User: The target is a gamma-glutamylcyclotransferase AIG2-like domain-containing protein from Onygenales.

Target sequence: MENKVGYPRDYQRALNNVLSERRLEELLKGSTPVFLLGPLMLPRMLKSVTDAEPDFDIAANMTQASLLDYKLWIFEGADLPIVMPSKELGQSVDGVLVFALTSDQRNWLYQFEAESYKELAHVQVEICLRDGNLRNIDAATFVWKGEMDGIVAASSKSWKVDAFLESEWYKNAGRRYHSH

Starting minibinder: MKQTVEAYKFTSISLPKEVEVEVDIEDRGDDNYTVTVTYEGEEYTFEVKGKDFDEDYKVHTPHGILFVKVERVE

Structure prediction before any mutation:
């Protein structure tokens, strides 16, 4: 995935967080990791949706990952991504794998995704470790199960955060809120 | 006091859009307030100090996340 100098520091940290084998083993002792795509790849947005503390370094628990045997699709009107299984060989989707979410954080994330005609799926994601070895990790993700109206195949395996970073939503997501 | 305000609703497949919510602010005395946000028949309650009720509120609903700005009426 693309990592630009102008990206938020926490997102750069997540993308540059190349795990050692030991660190991966430690993280895998927690809850099943979740493969993230779209705005949730941004640590600020993920913290907002999971109601994490603003100063929590969630990026330390995030790493680049490739979702195997899936294809990337885009909502034309919103420029927001979804994934569906692919029968084409070698298809994958770039995203971010997050580890160590608490039960409450997972509940918020699942509630956020459930209304969008997405279903939870068990998937295989690939990460590249610090030593260069590739690892396949059992993970959860949300797979589109709704109608295809207004959805087109992406021309790339990566969704770019660039336009979303300019949105009022991203700009305001770091504000303090009374949360419920 | 009750008011109807515009809130922004965010979901995983759409950018934020404006929706209407009802906000009820109850003065409980001693500079304490109960702020209740009602959206599509569901109530979400916050206990705040007087200086803090004129602020931003985030509500996790089954239908998305609401961001509500509550402003002092008088």
């Amino acid at each position: 995935m693309e990592n630009k100098v102008g990206y938020p520091r926490d997102y750069q940290r997540a993308l540059n967080n190349v795990l050692s084998e030991r660190r991966l083993e430690e993280l895998l002792k927690g809850s099943t990791p979740v493969f993230l795509l779209g705005p949730l790849m941004l640590p600020r947005m993920l913290k907002s949706v999971t109601d994490a503390e603003p100063d929590f370094d969630i990026a330390a628990n995030m790493t680049q990952a490739s979702l195997l045997d899936y294809k990337l699709w885009i909502f034309e009107g919103a420029d927001l991504p979804i994934v569906m299984p692919s029968k084409e060989l070698g298809q994958s989707v770039d995203g971010v794998l997050v580890f160590a979410l608490t039960s409450d954080q997972r509940n918020w994330l699942y509630q956020f995704e459930a209304e969008s005609y997405k279903e939870l799926a068990h998937v295989q994601v690939e990460i590249c470790l610090r030593d260069g070895n590739l690892r396949n990790i059992d993970a959860a993700t949300f797979v589109w199960k709704g109608e295809m109206d207004g959805i087109v195949a992406a021309s790339s395996k990566s969704w770019k955060v660039d336009a979303f970073l300019e949105s009022e939503w991203y700009k305001n997501a770091g504000r303090r809120y009374h949360s419920h | 006091m009750k008011q109807t305000v515009e809130a922004y609703k965010f979901t995983s497949i759409s950018l934020p859009k404006e929706v209407e919510v009802e906000v009820d602010i109850e003065d409980r005395g001693d500079d304490n307030y109960t702020v209740t946000v009602t959206y599509e028949g569901e109530e979400y309650t916050f206990e705040v100090k007087g200086k803090d009720f004129d602020e931003d509120y985030k509500v996790h609903t089954p239908h998305g996340i609401l961001f509500v700005k509550v402003e002092r009426v008088e």

Model: Every structure and every effect on binding here is a computed prediction, not a measurement.

User: The first variant changes the binder's leucine 15 to glutamate, aspartate 56 to leucine and lysine 69 to glutamate. Leu15 grazes target Ala78 and Leu80, Asp56 pairs with target Arg175, and Lys69 sits near that same arginine. What happens?

Model: Predicted affinity increases, making this the current lead. Glu15 rests on target Ala78, Leu56 lies against Asn172, Arg175 and Tyr177, and Glu69 forms a salt bridge with Arg175. Replacing repulsion with attraction plausibly helps, though the substitutions are not separated here.

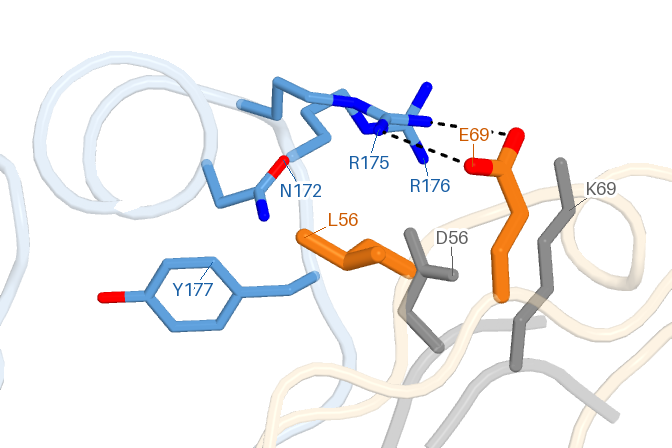
Aspartate 56 to leucine and lysine 69 to glutamate near target Arg175 and Tyr177, with old side chains gray, new ones orange and target residues blue. Each close-up shows one of several predicted models, with close polar atoms joined by dashes; the discussion ignores those that don't recur across predictions.

User: What about proline 62 to leucine with phenylalanine 67 to aspartate? Loop residue Pro62 skims target Gln111 and Glu115, while strand residue Phe67 covers Asn172, Ala173 and Tyr177.

Model: The variant ranks lower. Leu62 stays peripheral, and Asp67 hardly reaches target Asn172 and Tyr177. Losing the ring's packing is the likelier cause.

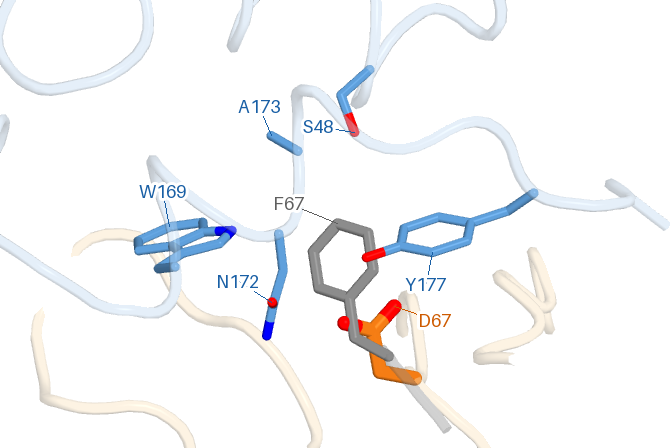
Phenylalanine 67 to aspartate, beside target Asn172, Ala173 and Tyr177.

User: And phenylalanine 46 to leucine with lysine 58 to aspartate? Phe46 lies along target His178 to His180. Lys58 pairs its backbone with that strand and its charge with target Asp51.

Model: The modelled interface deteriorates sharply, leaving no reliable placement. Asp58 may repel target Asp51, and Leu46 may cover the strand less well, but their effects cannot be separated.

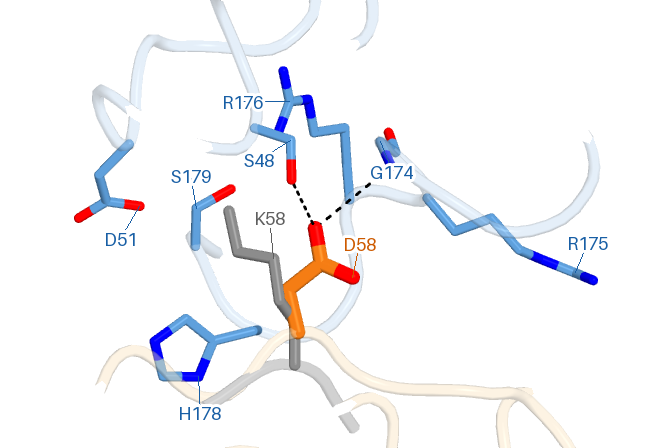
Lysine 58 to aspartate, near target Ser48, Asp51 and His178.

User: How does lysine 58 to leucine fare alone? The lysine also hydrogen-bonds to the backbone of target Ser48.

Model: It is a far poorer predicted binder, with no dependable pose. This particular lead may rely on the lysine's polar contacts to settle into place.

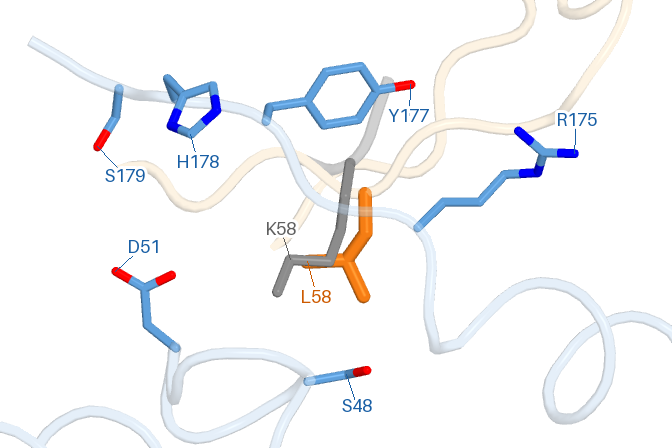
Lysine 58 to leucine, near target Ser48, Asp51 and Tyr177.

User: Next come lysine 9 to valine and isoleucine 13 to tryptophan. Lys9 brushes target Trp169, and loop residue Ile13 nestles against target Phe75, Ser116 and Trp144.

Model: The ranking is about the same, so the current lead stays. Val9 makes a backbone hydrogen bond to target Trp169, and Trp13 meets Phe75, Tyr117 and Trp144. The larger ring seems tolerated, though packing lost by binder Tyr44 and Phe46 may offset any gain.

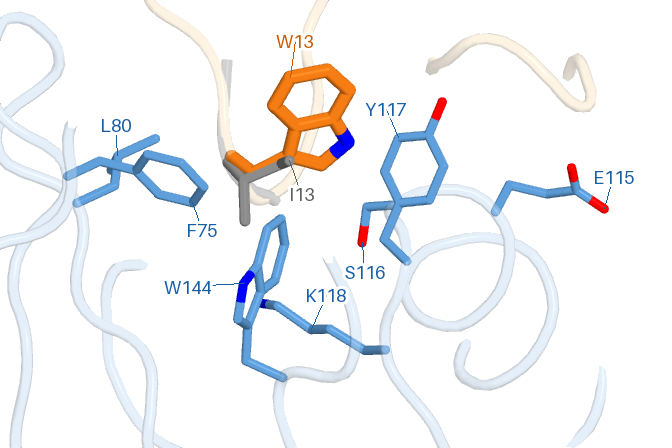
Isoleucine 13 to tryptophan, among target Phe75, Tyr117 and Trp144.

User: What of phenylalanine 10 to leucine with glutamate 69 to lysine? Phe10, on the first strand, contacts target Pro39, Met45, Phe112, Phe164 and Trp169. Glu69 pairs with target Arg175.

Model: Predicted affinity decreases. Leu10 keeps only target Phe112 and Trp169, and Lys69 finds no stable partner. Both a less filled hydrophobic pocket and the broken salt bridge could contribute.

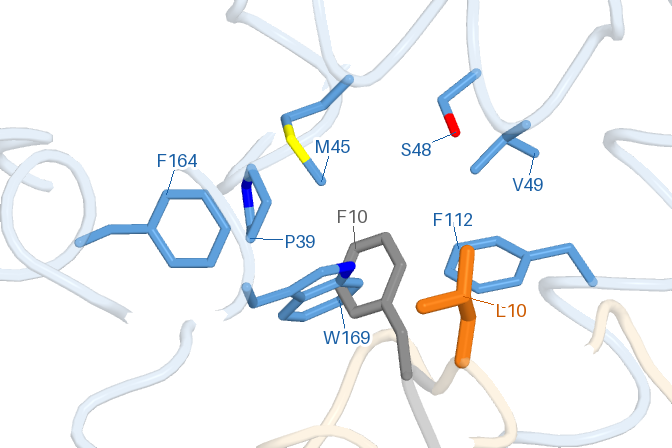
Phenylalanine 10 to leucine, among target Met45, Phe112, Phe164 and Trp169.

User: And phenylalanine 67 to lysine, where the ring lies on target Asn172, Ala173 and Tyr177?

Model: That is far inferior by the score, and the binder has no convincing position. Together with the aspartate variant, it suggests this patch prefers a nonpolar surface to either charge.

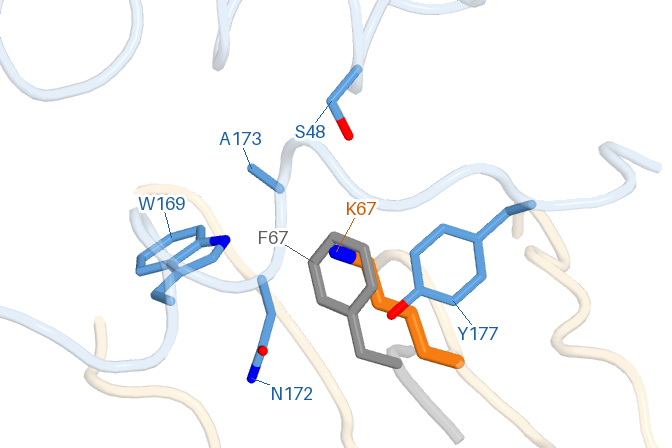
Phenylalanine 67 to lysine, beside target Trp169, Ala173 and Tyr177.

User: What does leucine 56 to glutamate do? Leu56, on the binder's pairing strand, touches target Asn172, Arg175 and Tyr177.

Model: The variant ranks much lower and yields no trustworthy pose. Despite the nearby arginine, nonpolar packing seems preferable here. An acid might also crowd the negative charge of binder Glu69, which the starting aspartate did not face.

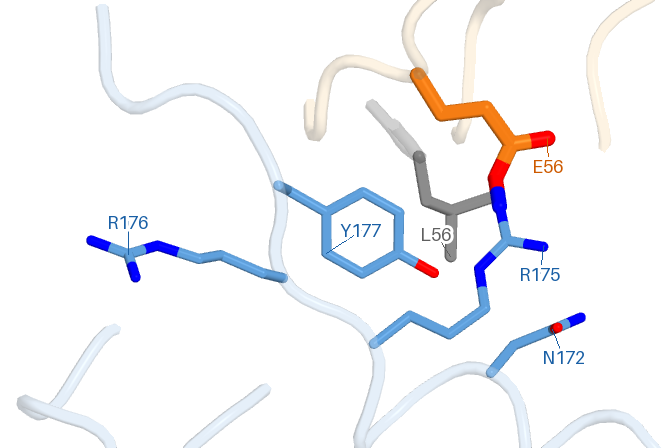
Leucine 56 to glutamate, near target Asn172, Arg175 and Tyr177.

User: How about serine 14 to glutamate? This loop serine only grazes target Ala78 and Leu80.

Model: The modelled interface improves, and Glu14 is carried forward. It lightly touches the same residues plus target Trp169, which does not really explain the gain.

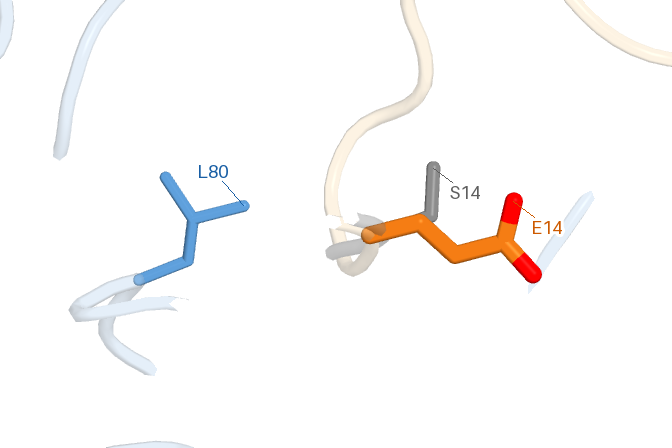
Serine 14 to glutamate, beside target Leu80.

User: Consider phenylalanine 46 to glutamine, valine 48 to leucine and histidine 60 to leucine. Phe46 and Val48 both meet target His178. His60 contacts target Val49 and Trp108 and pairs its backbone with His180.

Model: Predicted affinity decreases steeply, with no reliable arrangement to inspect. Removing two rings around the target's terminal strand may cost packing, but no single substitution can be blamed.

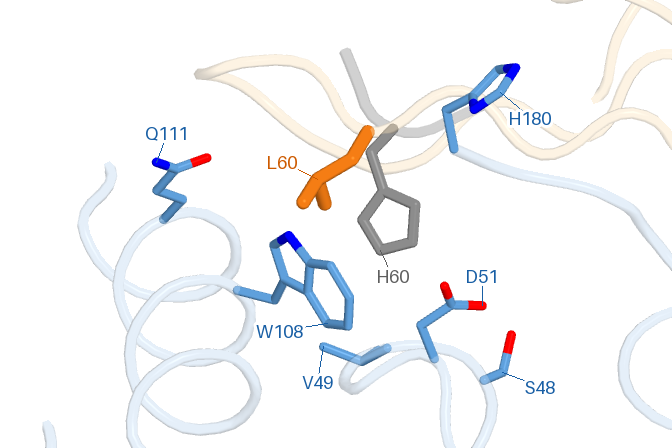
Histidine 60 to leucine, among target Val49, Trp108 and His180.

User: What about leucine 56 to isoleucine, lysine 58 to leucine and isoleucine 65 to valine? The first two run alongside target Tyr177 and His178, while Ile65 touches target Val49 and Phe112.

Model: This is a much poorer predicted binder, without a settled pose. Leu58 already fared badly in a similar background, so the two conservative substitutions need not be responsible.

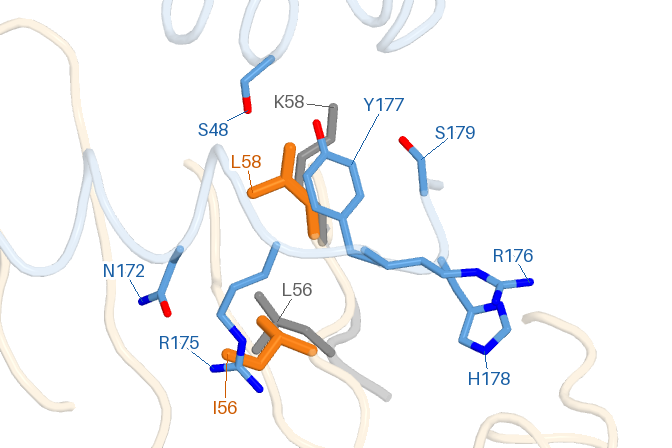
Lysine 58 to leucine and leucine 56 to isoleucine, laid onto the earlier design's pose near target Ser48, Arg175 and Tyr177.

User: And tyrosine 8 to glutamine with histidine 63 to glycine? Tyr8 leans on target Glu168, and loop residue His63 skims target Glu115.

Model: The pair ranks higher and joins the current lead. Gln8 hydrogen-bonds to target Asn172, although binder Phe10 loses contact with target Met45 and Phe112. The new bond may help, as may glycine's freedom to turn the loop.

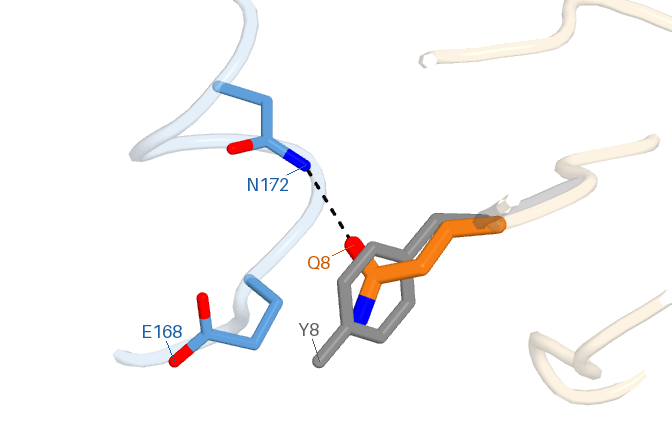
Tyrosine 8 to glutamine, beside target Glu168 and Asn172.

User: What follows from valine 48 to tyrosine, at a strand position resting on target His178?

Model: The modelled interface deteriorates. Tyr48 adds a hydrogen bond to target His178, and binder Phe10 regains pocket contacts. However, binder His60 loses its backbone bond to target His180, and Glu55 its packing against target Arg176. The bulkier side chain may disturb the strand pairing.

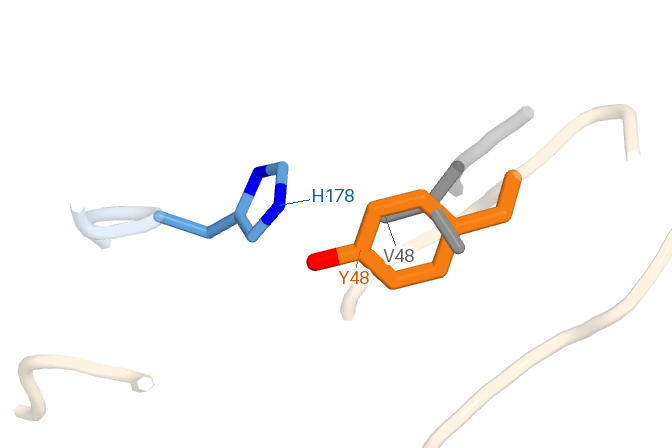
Valine 48 to tyrosine, beside target His178.

User: And phenylalanine 10 to isoleucine? In the current lead, the ring touches target Glu168 and Trp169.

Model: It is inferior by the score. Ile10 contacts target Phe112 and Trp169, but a smaller aliphatic group probably suits this aromatic pocket less well, consistent with the leucine variant.

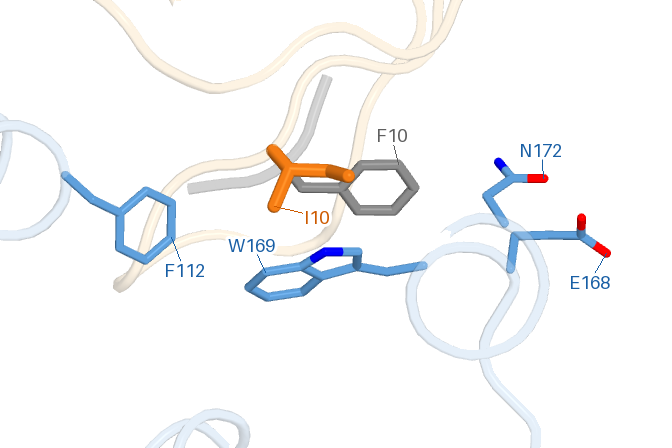
Phenylalanine 10 to isoleucine, near target Phe112, Glu168 and Trp169.

User: How do serine 12 to lysine and tyrosine 57 to serine fare? Ser12 sits against target Phe112 and hydrogen-bonds to Glu113 and Ser116. Tyr57 lies on target His178.

Model: The variant ranks far lower, and no credible complex emerges. Lysine may not fit the serine's small polar niche, and Ser57 gives up an aromatic surface. Either could be responsible.

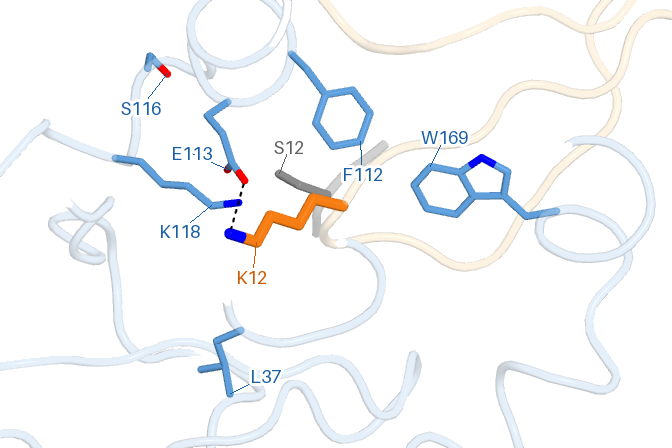
Serine 12 to lysine, among target Phe112, Glu113, Ser116 and Lys118.

User: What does lysine 58 to leucine do in the current lead? Lys58 still bonds to target Ser48 and Asp51.

Model: Predicted affinity increases, and the substitution is kept. Leu58 packs against target Ser48, Tyr177 and Ser179 and preserves the backbone pairing, while binder Phe10 gains target Pro39 and Met45. Only Gln8, Glu14 and Gly63 distinguish this from the earlier, much poorer variant with the same single substitution. They may let the binder settle without the lysine's polar contacts, though the contacts do not show how.

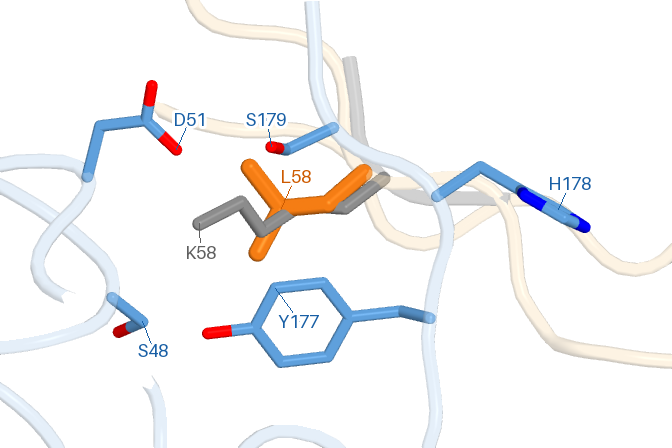
Lysine 58 to leucine, near target Ser48, Tyr177 and Ser179.

User: Which design is best overall?

Model: That last variant, which ranks far above the start. It carries Gln8, Glu14, Glu15, Leu56, Leu58, Gly63 and Glu69.

Final sequence: MKQTVEAQKFTSIEEPKEVEVEVDIEDRGDDNYTVTVTYEGEEYTFEVKGKDFDELYLVHTPGGILFVEVERVE

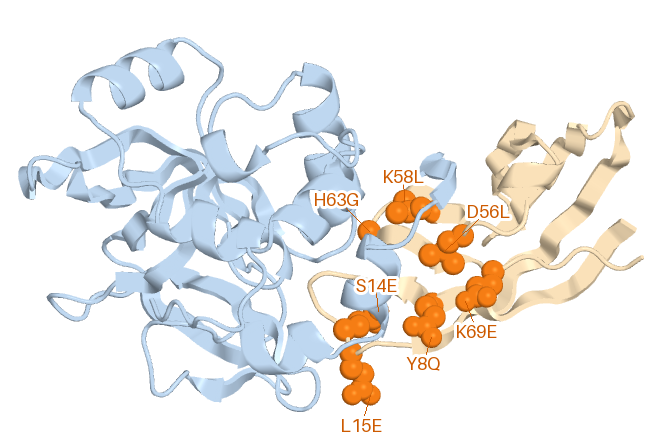
The final complex, with the target pale blue, the binder pale orange and side chains that differ from the start as orange spheres.

User: What does this target want from a binder?

Model: The predictions favor a binder strand that pairs with the target's terminal strand around His178 and His180, supported by Phe46, a compact Val48, Tyr57 and His60. They favor aromatic Phe10 in the pocket by target Phe112 and Trp169, and nonpolar Leu56 and Phe67 near target Asn172. The best design also keeps a small polar Ser12, a hydrophobic residue at 13, and acids at 55 and 69 facing target Arg176 and Arg175.

They disfavor charge at binder position 67, glutamate at 56, tyrosine at 48 and smaller aliphatic residues at 10. Position 58 depends on context: lysine is preferred in the earlier leads, and leucine only once Gln8, Glu14 and Gly63 are all present.